Biochemist: Our target is dTDP-4-dehydrorhamnose 3,5-epimerase from Bacteria, possibly one domain of it. Its sequence is MIFEKTEIEGVFKIKIERKEDKRGFFARLFSQNDFFEKSFKPAQISLSYNREKFTLRGLHFQFPHWEAKLVICAKGKIFDVAVDIRKGSKYFGKWVGRTLEKWDMLFIPKGFAHGFLTLEEETEVIYLIDEPYRPEESRGIVWNDRDIGIPWPAEPKVISERDKNLPTLKEVFKQIYEIE
The 75-residue minibinder we start from, our first baseline, is HRLGELEEEIAALQDRLRFLREQRRIGMEEFRSDPSISPETRRNMERNFDRHIREFEEELRELARERAAARRRAQ

Backbone model:
């Protein structure tokens, strides 16, 4: 695995290393040893299938049991985004965006919101997540929040009703950090 | 106090703009170097970067005008 630093500490773009022979190649997508220093211990693996080009999912997080994620583009291409929402972070409200093509990965530590826009039809995304699914803790930030300012490379063609109606960053900050 | 709040808001917005401009440089370089990204997709991202930058710049100008007015009232 090749870990590429991003402009926000703790977020990495990851490329596979292919061992090629006449049959094709072998590549490790995940090994606990490669993630030991990040304390990332996957508890679930999930897949999303995205039929349409320009399908948007996000921006999602779980609170108070934050998730770290290894996001893998298994087919197609995505513009993948992580937004820092850690209380007191010098990067609060800032984001990292990277194009992930087949077998590219993005590691997103706890305390971030995650979303993506597909850049090809029939795109498949695999998620390794280090927390069990807790639907009552499932939260999000609206994809086009003005204070975050993500420059999505296309208008979403497909987006769920839930994701269209997620709260703003300001509302989320009050809900999770300024409990009144 | 309002003047103190304005100074903090202005500093935060300047920092946000600096970060966003650097992200623009990184993101447009990534798209430029990827032949599978269509010219239309690249132009859309560039337009959206520039729109967000303009919106933050206008907000900064509005805060600067408000700060100037607040400073005059404090004389």

Structural biologist: Every structure and outcome here is computed; nobody has made or tested these proteins, so real binding is unknown. The target site combines strand residues (Lys13, Phe54, Phe79 and Lys94 to Thr99) with loops that include Glu7, Lys77, Tyr91 and the stretch Arg146 to Ala154. The binder lays two helices, joined by a loop, across it. A variant replaces the baseline only if it outperforms it.

Biochemist: The first variant carries Arg16Phe and Glu30Tyr in helix 1 and Phe56Tyr in helix 2. Arg16 hydrogen-bonds to the target's backbone at Phe92 and Asp147, Glu30 forms a salt bridge with the target's Lys13 and hydrogen-bonds to its Thr99, and Phe56 sits against its Asp147. What happens?

Structural biologist: It underperforms in silico by a wide margin, so the baseline stays. The model gives no reliable placement, hence no new contacts to read. Losing two charged side chains may contribute, but the three mutations can't be separated.

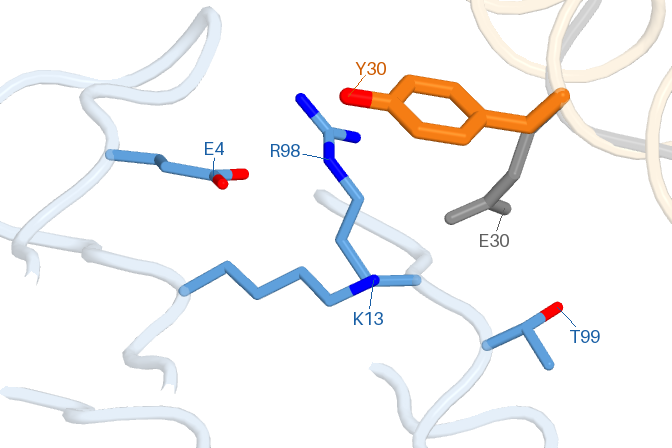
Glu30Tyr near the target's Glu4, Lys13, Arg98 and Thr99, with the variant laid onto the earlier pose; old side chain gray, new one orange, target residues blue. Only one of the repeated predictions is pictured each time, with dashes for its possible hydrogen bonds; only those that persist from model to model count as bonds in the text.

Biochemist: Next come Glu30Ser, Thr41Arg and His52Leu. Glu30 has the contacts just described. In helix 2, Thr41 touches the target's Pro153, while His52 lies against its Gly149 and Pro151 and hydrogen-bonds to the backbone of Ile150.

Structural biologist: This variant is also predicted to impair binding severely, and again no trustworthy pose emerges. Serine is too short and uncharged to replace glutamate's salt bridge, which is one plausible factor among three changes. The baseline is unchanged.

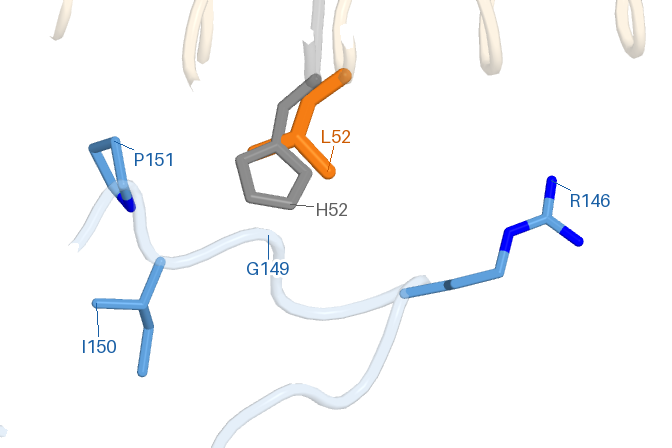
His52Leu beside the target's Arg146, Gly149, Ile150 and Pro151.

Biochemist: Now Asp15Tyr, Phe19Ser and Met45Ile. Asp15 pairs with the target's Lys94; Phe19, one turn along helix 1, covers its Glu7, Ile8, Tyr91 and Lys94; Met45 in helix 2 contacts its Phe79 and Pro153.

Structural biologist: Far behind the baseline, which stands. Tyr15 finds no stable partner and Ser19 hardly meets Lys94, whereas Ile45 keeps both old contacts and adds the target's Pro151. The likely weakness is at the start of helix 1, where a small polar serine can't fill phenylalanine's space.

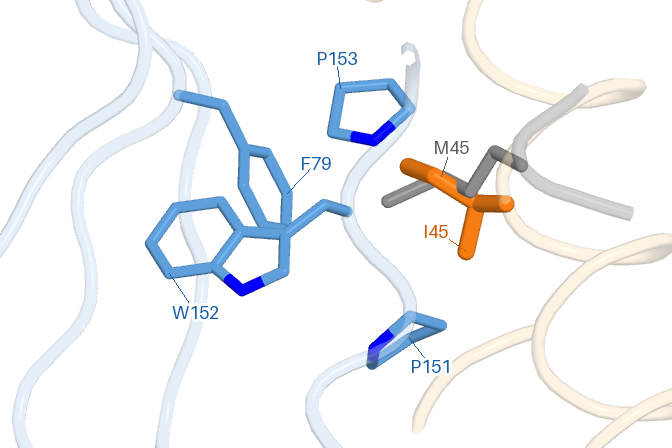
Met45Ile with the target's Phe79, Pro151, Trp152 and Pro153.

Biochemist: The same region changes again with Asp15Pro and Phe19Met, plus His52Lys in helix 2. The old contacts are those we've covered. Where does this land?

Structural biologist: Roughly level with the baseline, so it isn't carried forward. Pro15 loses the salt bridge, Met19 still covers the target's Glu7, Tyr91 and Lys94, and Lys52 hydrogen-bonds to the backbone of its Arg146. Methionine is large and greasy enough to stand in for much of phenylalanine, but the contacts don't show what offsets the lost salt bridge.

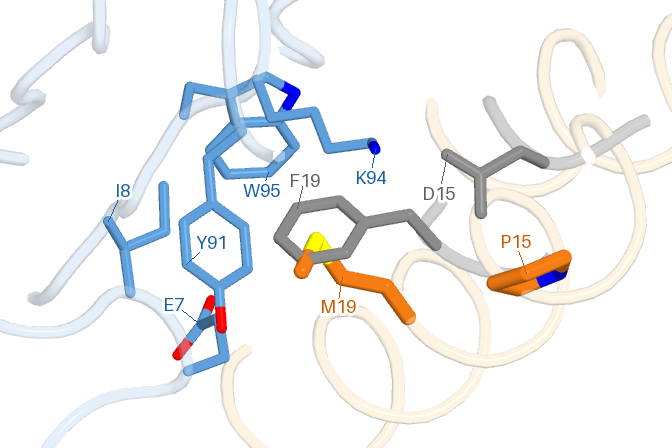
Phe19Met and Asp15Pro with the target's Glu7, Ile8, Tyr91, Lys94 and Trp95.

Biochemist: Then Arg16Lys, Gln23Glu and Asn44Thr. Gln23, mid-helix 1, hydrogen-bonds to the target's Glu7 and touches its Trp95. Asn44, in helix 2, contacts Pro153 and hydrogen-bonds to its backbone. Arg16 is as before.

Structural biologist: This variant outperforms the baseline in silico and replaces it, all three mutations included. Lys16 keeps only the hydrogen bond to the backbone of the target's Asp147, and Thr44 keeps only the contact with Pro153. Glu23 sits uncomfortably near Glu7 but gains a salt bridge with Arg98. That opposite-charge pairing is a reasonable explanation, though not an isolated one.

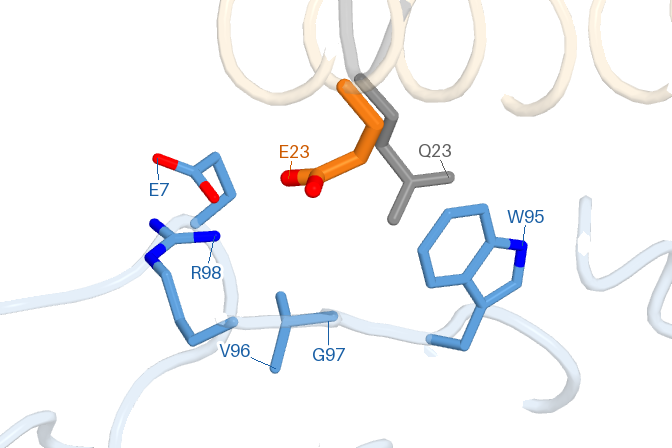
Gln23Glu with the target's Glu7, Trp95, Val96, Gly97 and Arg98.

Biochemist: On this new baseline, take Phe19His, Met45Leu and His52Tyr. Phe19, Met45 and His52 still have their original contacts.

Structural biologist: No real change is predicted, so the baseline holds. His19 hydrogen-bonds to the target's Glu7 and to the backbone of Trp95 but gives up Ile8 and Tyr91. Leu45 exchanges Phe79 for Pro151, and Tyr52 spans Gly149 to Pro151. Histidine's polar contacts may compensate for the lost greasy ones.

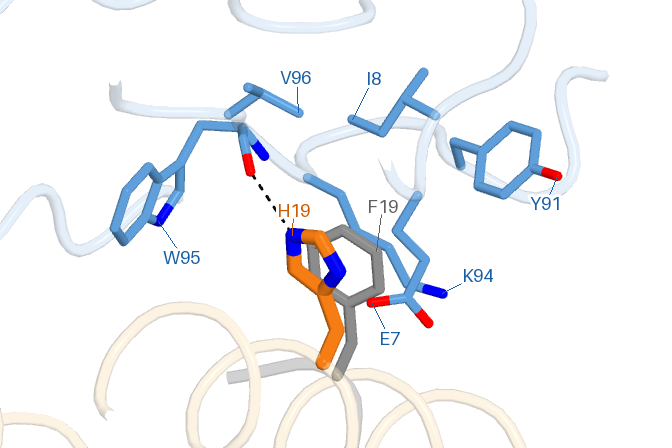
Phe19His with the target's Glu7, Ile8, Tyr91, Lys94, Trp95 and Val96.

Biochemist: What about Glu23Lys, Thr41Phe and His52Leu? Glu23 now pairs with the target's Arg98 while crowding Glu7; Thr41 and His52 are unchanged.

Structural biologist: The combination is predicted to impair binding, and it is dropped. Lys23 reverses the electrostatics: it pairs with Glu7 but now faces Arg98, a like charge. Phe41 adds the target's Leu119, while Leu52 keeps its Gly149 and Pro151 but can't make histidine's hydrogen bond. Either of those losses could matter.

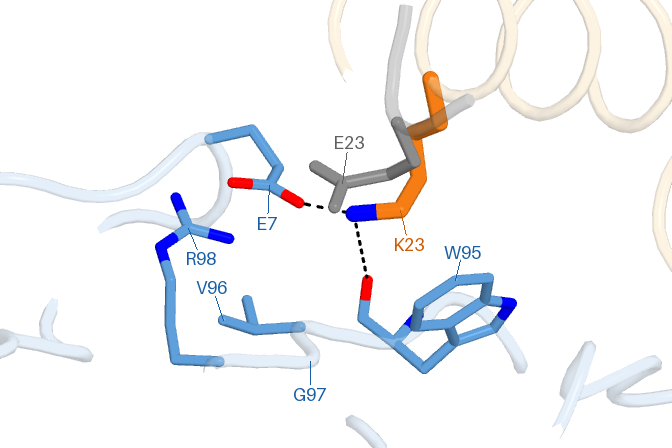
Glu23Lys with the target's Glu7, Trp95, Val96, Gly97 and Arg98.

Biochemist: Position 23 comes up again: Glu23Val, with Asp15Ser and Asp34Met. Asp15 still pairs with the target's Lys94, and Asp34, in the loop between the helices, pairs with its Lys77.

Structural biologist: It underperforms the baseline, which stays. Ser15 retains a hydrogen bond to Lys94, Val23 touches only Glu7 and Trp95, and Met34 leans on Thr99 and Glu101 of the target. Three acidic side chains leave a site with several lysines and an arginine, so lost charge pairing is the likely theme.

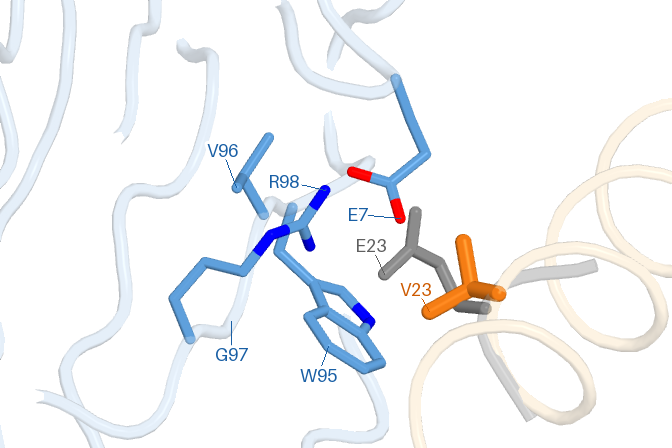
Glu23Val with the target's Glu7, Trp95, Val96, Gly97 and Arg98.

Biochemist: Asp15Gln comes with two loop mutations, Ser36Gln and Ile37Asn. Ser36 hydrogen-bonds to the target's Lys77; Ile37 only grazes its Leu119.

Structural biologist: A steep predicted loss, and no new baseline. Gln15 makes no lasting contact, Gln36 reaches Lys77 through its own backbone and touches Glu101, and Asn37 just brushes Lys77 and Thr99. Phe19, though not mutated, loses Glu7, Ile8 and Tyr91. Neutral glutamine can't form aspartate's salt bridge, which may help loosen that end of the helix.

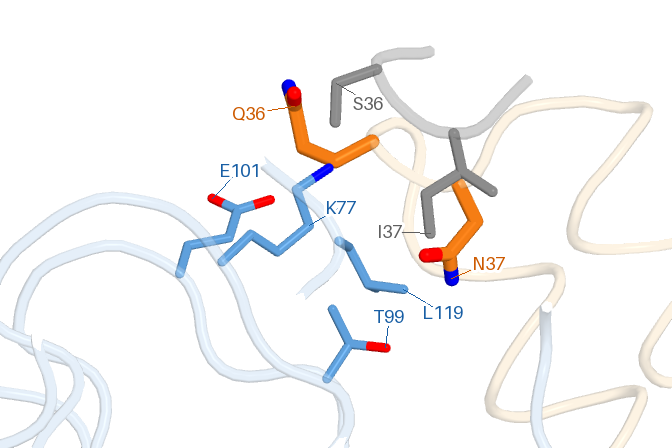
Ser36Gln and Ile37Asn with the target's Lys77, Thr99, Glu101 and Leu119.

Biochemist: Consider Asp15Ser, Lys16Val and Glu55Ala. Lys16 hydrogen-bonds to the backbone of the target's Asp147, and Glu55, in helix 2, forms a salt bridge with its Arg146.

Structural biologist: Binding is predicted to be badly impaired, and the binder can't be placed reliably. All three mutations remove a charge that had a polar partner, a plausible shared cause. The baseline remains.

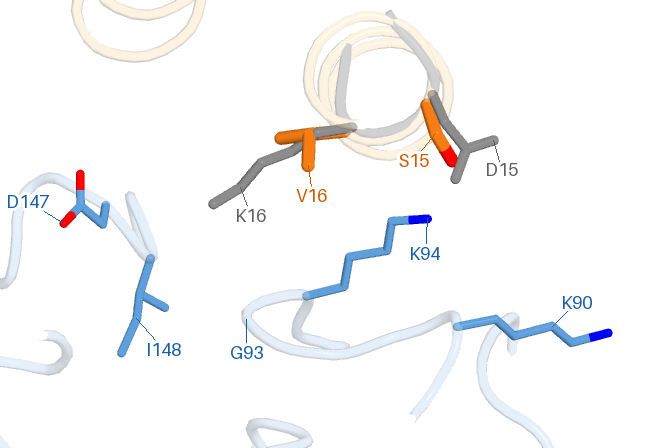
Lys16Val and Asp15Ser near the target's Lys90, Gly93, Lys94, Asp147 and Ile148, with the variant laid onto the earlier pose.

Biochemist: And Phe19Lys, Glu23Tyr and Met45Leu, all at positions we've met?

Structural biologist: Another large drop with no dependable pose, so nothing carries over. Leu45 was tolerated in an earlier combination, which shifts suspicion to the other two: Lys19 brings positive charge near the target's Lys94, and Tyr23 can't pair with Arg98.

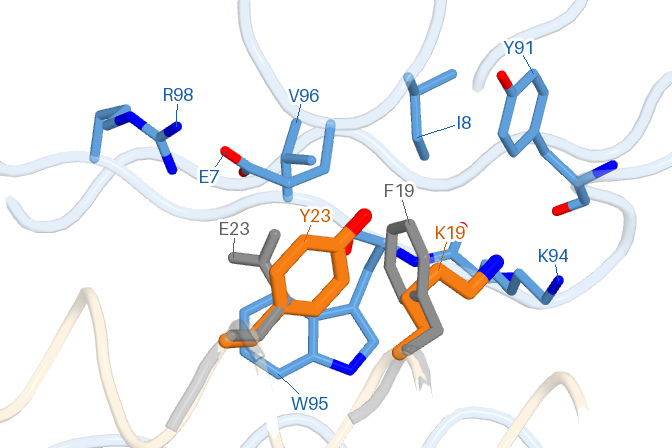
Glu23Tyr and Phe19Lys near the target's Glu7, Ile8, Tyr91, Lys94, Trp95, Val96 and Arg98, with the variant laid onto the earlier pose.

Biochemist: Lys16Ile, Phe19Asn and Glu55Ala form the next variant. The old contacts are the backbone hydrogen bond, the greasy patch and the Arg146 salt bridge.

Structural biologist: It falls far short of the baseline, and the binder settles in a different pose. Ile16 now meets the target's Thr6 and Glu7, Asn19 merely skims Glu4 and Lys5, and Ala55 has no stable contact. Asparagine is a poor substitute for phenylalanine's greasy bulk, though the other two changes may also drive the move.

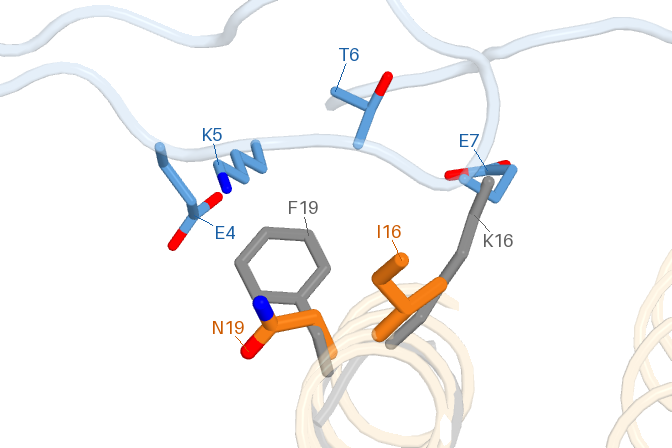
Phe19Asn and Lys16Ile with the target's Glu4, Lys5, Thr6 and Glu7, with the old binder laid onto the new pose.

Biochemist: Asp15Tyr returns, now with Asp34Gln and Thr44Lys. The aspartates pair with the target's Lys94 and Lys77, and Thr44 rests on its Pro153.

Structural biologist: In silico this one underperforms heavily, without a usable pose, and the baseline stands. Two negative charges that face lysines are gone, and a positive one is added beside a proline. The lost salt bridges are a sensible suspect, not a proven one.

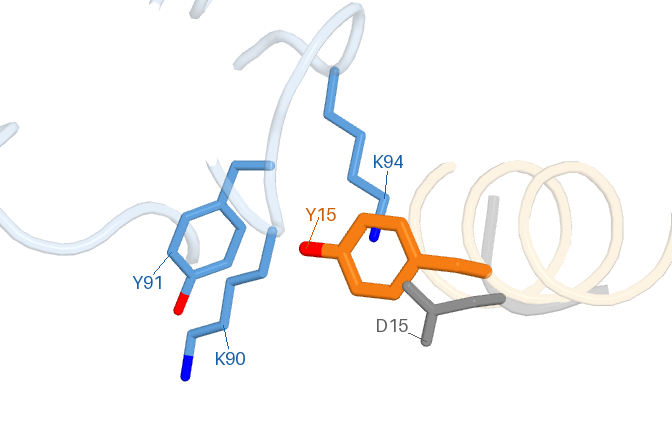
Asp15Tyr near the target's Lys90, Tyr91 and Lys94, with the variant laid onto the earlier pose.

Biochemist: Now Leu20Gln, Gly27Leu and Met45Leu. Leu20, in helix 1, touches the target's Trp95; Gly27, two turns on, has no steady contact; Met45 covers Phe79 and Pro153.

Structural biologist: This variant is predicted to improve binding and becomes the new baseline with all three mutations. Gln20 stays against Trp95, hydrogen-bonds to it and also to the backbone of the target's Gly149. Leu27 reaches Phe79 and Trp95, and Leu45 contacts Pro151 and Pro153. Leucine gives a formerly bare position a greasy side chain against two aromatics, a likely but unisolated benefit.

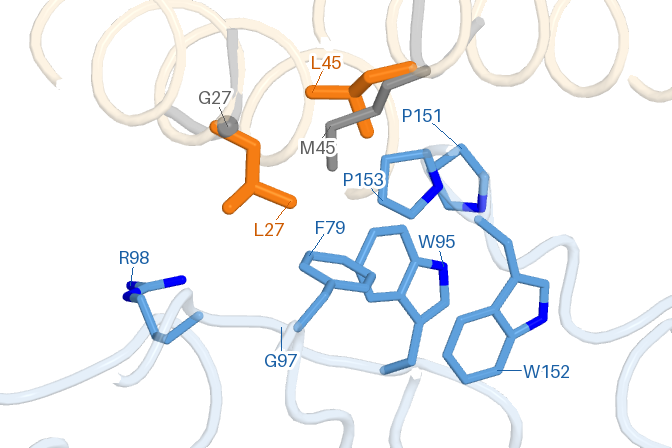
Met45Leu and Gly27Leu with the target's Phe79, Trp95, Gly97, Arg98, Pro151, Trp152 and Pro153.

Biochemist: From there, Lys16Gln, Glu30Ala and Phe56Tyr. Glu30 still holds the target's Lys13 and Thr99, Lys16 the backbone of Asp147, and Phe56 the side of Asp147.

Structural biologist: It trails the baseline, which is kept, and the pose shifts. Gln16 moves to the target's Glu7, Ala30 scarcely meets Lys77, and Tyr56 has only fleeting contact with Lys94 and Trp95. Alanine can't make glutamate's salt bridge or hydrogen bonds, probably part of the cost.

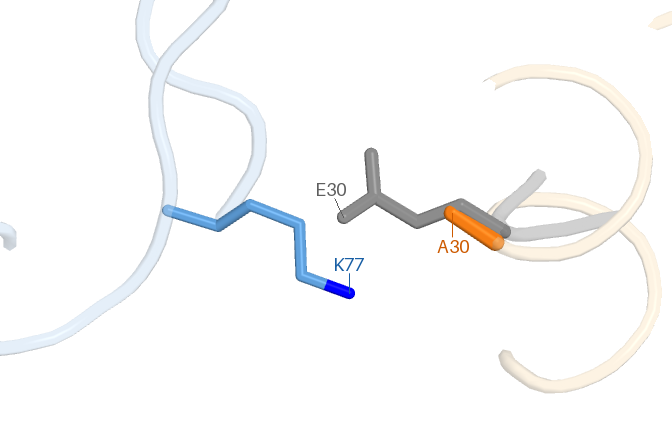
Glu30Ala beside the target's Lys77, with the old binder laid onto the new pose.

Biochemist: Glu22His, Thr44Met and Leu45Trp are next. Glu22 only skirts the target's Glu7, Thr44 touches Pro153 and Ala154, and Leu45 lies on Pro151 and Pro153.

Structural biologist: Predicted binding suffers greatly, and the pose can't be trusted. Two side chains in helix 2 become much larger where the baseline already fits closely, so crowding is possible. The baseline is retained.

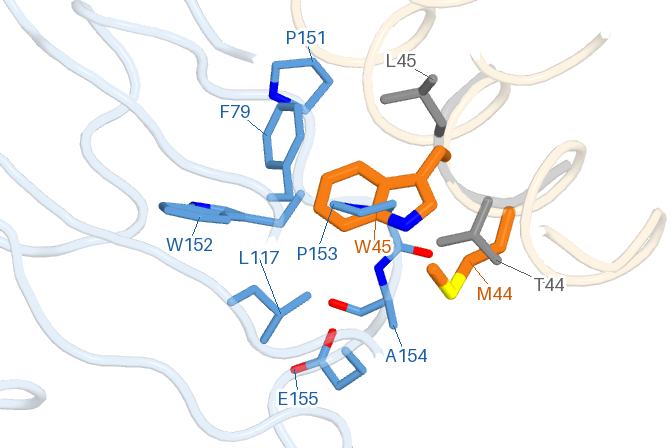
Leu45Trp and Thr44Met near the target's Phe79, Leu117, Pro151, Trp152, Pro153, Ala154 and Glu155, with the variant laid onto the earlier pose.

Biochemist: Glu23Asp is a subtle change, but it arrives with Asp34Asn and Phe49Glu. Phe49, in helix 2, sits against the target's Trp95 and Pro151; Glu23 pairs with Arg98 and Asp34 with Lys77.

Structural biologist: The result is a very large predicted deficit, again with no reliable placement, and the baseline stands. Phe49Glu puts a charge where an aromatic ring met greasy surface, the most drastic change in chemistry. The other two could still contribute.

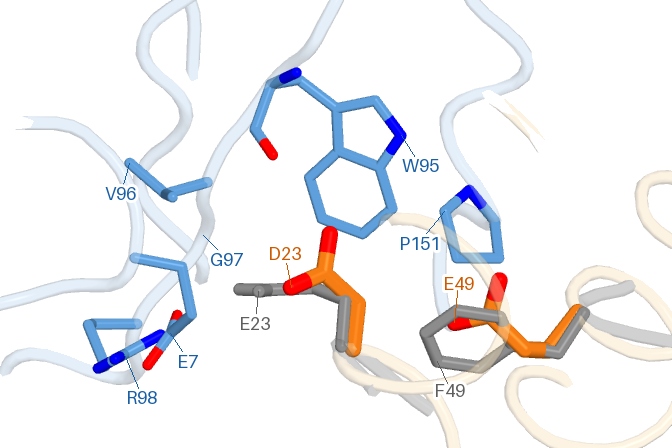
Glu23Asp and Phe49Glu near the target's Glu7, Trp95, Val96, Gly97, Arg98 and Pro151, with the variant laid onto the earlier pose.

Biochemist: Then Phe31Trp, Leu45Phe and Phe56Val. Phe31, near the end of helix 1, touches the target's Phe79, Thr99 and Pro153; the other two have their known contacts.

Structural biologist: It underperforms the baseline and is not adopted. Trp31 hydrogen-bonds to Thr99 and gains Leu119 but loses Phe79, Phe45 regains Phe79, and Val56 makes no steady contact. Gln20 also loses all its contacts. Valine is probably too small to reach where phenylalanine did, but bulkier residues at 31 and 45 may matter too.

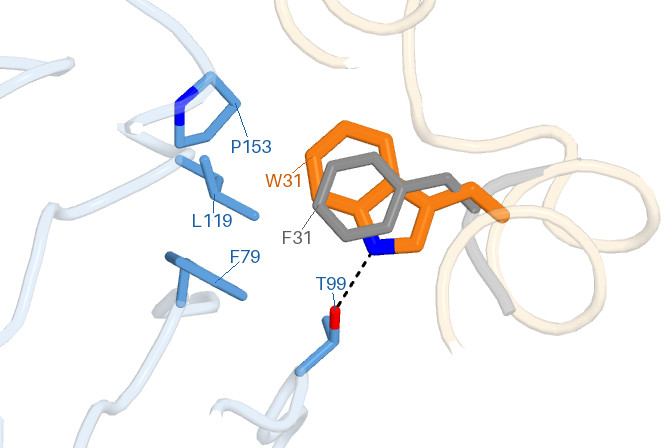
Phe31Trp with the target's Phe79, Thr99, Leu119 and Pro153.

Biochemist: That closes the series. Which design is the overall best?

Structural biologist: The one with Arg16Lys, Gln23Glu and Asn44Thr, then Leu20Gln, Gly27Leu and Met45Leu. It is predicted to outperform the starting design by a large margin, with a confidently modelled interface. Its sequence is HRLGELEEEIAALQDKLRFQREERRILMEEFRSDPSISPETRRTLERNFDRHIREFEEELRELARERAAARRRAQ

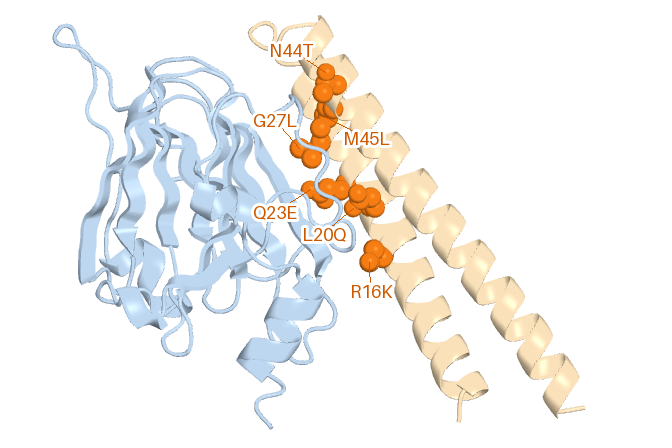
The whole final complex, target pale blue and binder pale orange, with the side chains that differ from the start as orange spheres.

Biochemist: So what does this target want from a binder?

Structural biologist: The predictions favor acidic side chains facing its basic residues: Glu30 toward Lys13, Glu23 toward Arg98, Asp34 toward Lys77 and Asp15 toward Lys94. Asp15 carries the most doubt, since one variant without it holds level. They also favor greasy side chains over Phe79, Trp95 and the Pro151 to Pro153 stretch, supplied by Leu27, Phe31, Leu45 and Phe49. Position 19 wants bulk: methionine and histidine hold level there, while variants with serine, asparagine or lysine fall far behind. Lys16 and Gln20 add hydrogen bonds to the loop backbone, and compact Thr44 suits the proline edge.

Biochemist: And what should a designer avoid?

Structural biologist: Neutralizing or reversing those acids, shrinking Phe19, putting a charge at Phe49, and enlarging positions 44 and 45 together. Every variant here combines three mutations, so these are leanings from predictions, not proven single-residue effects.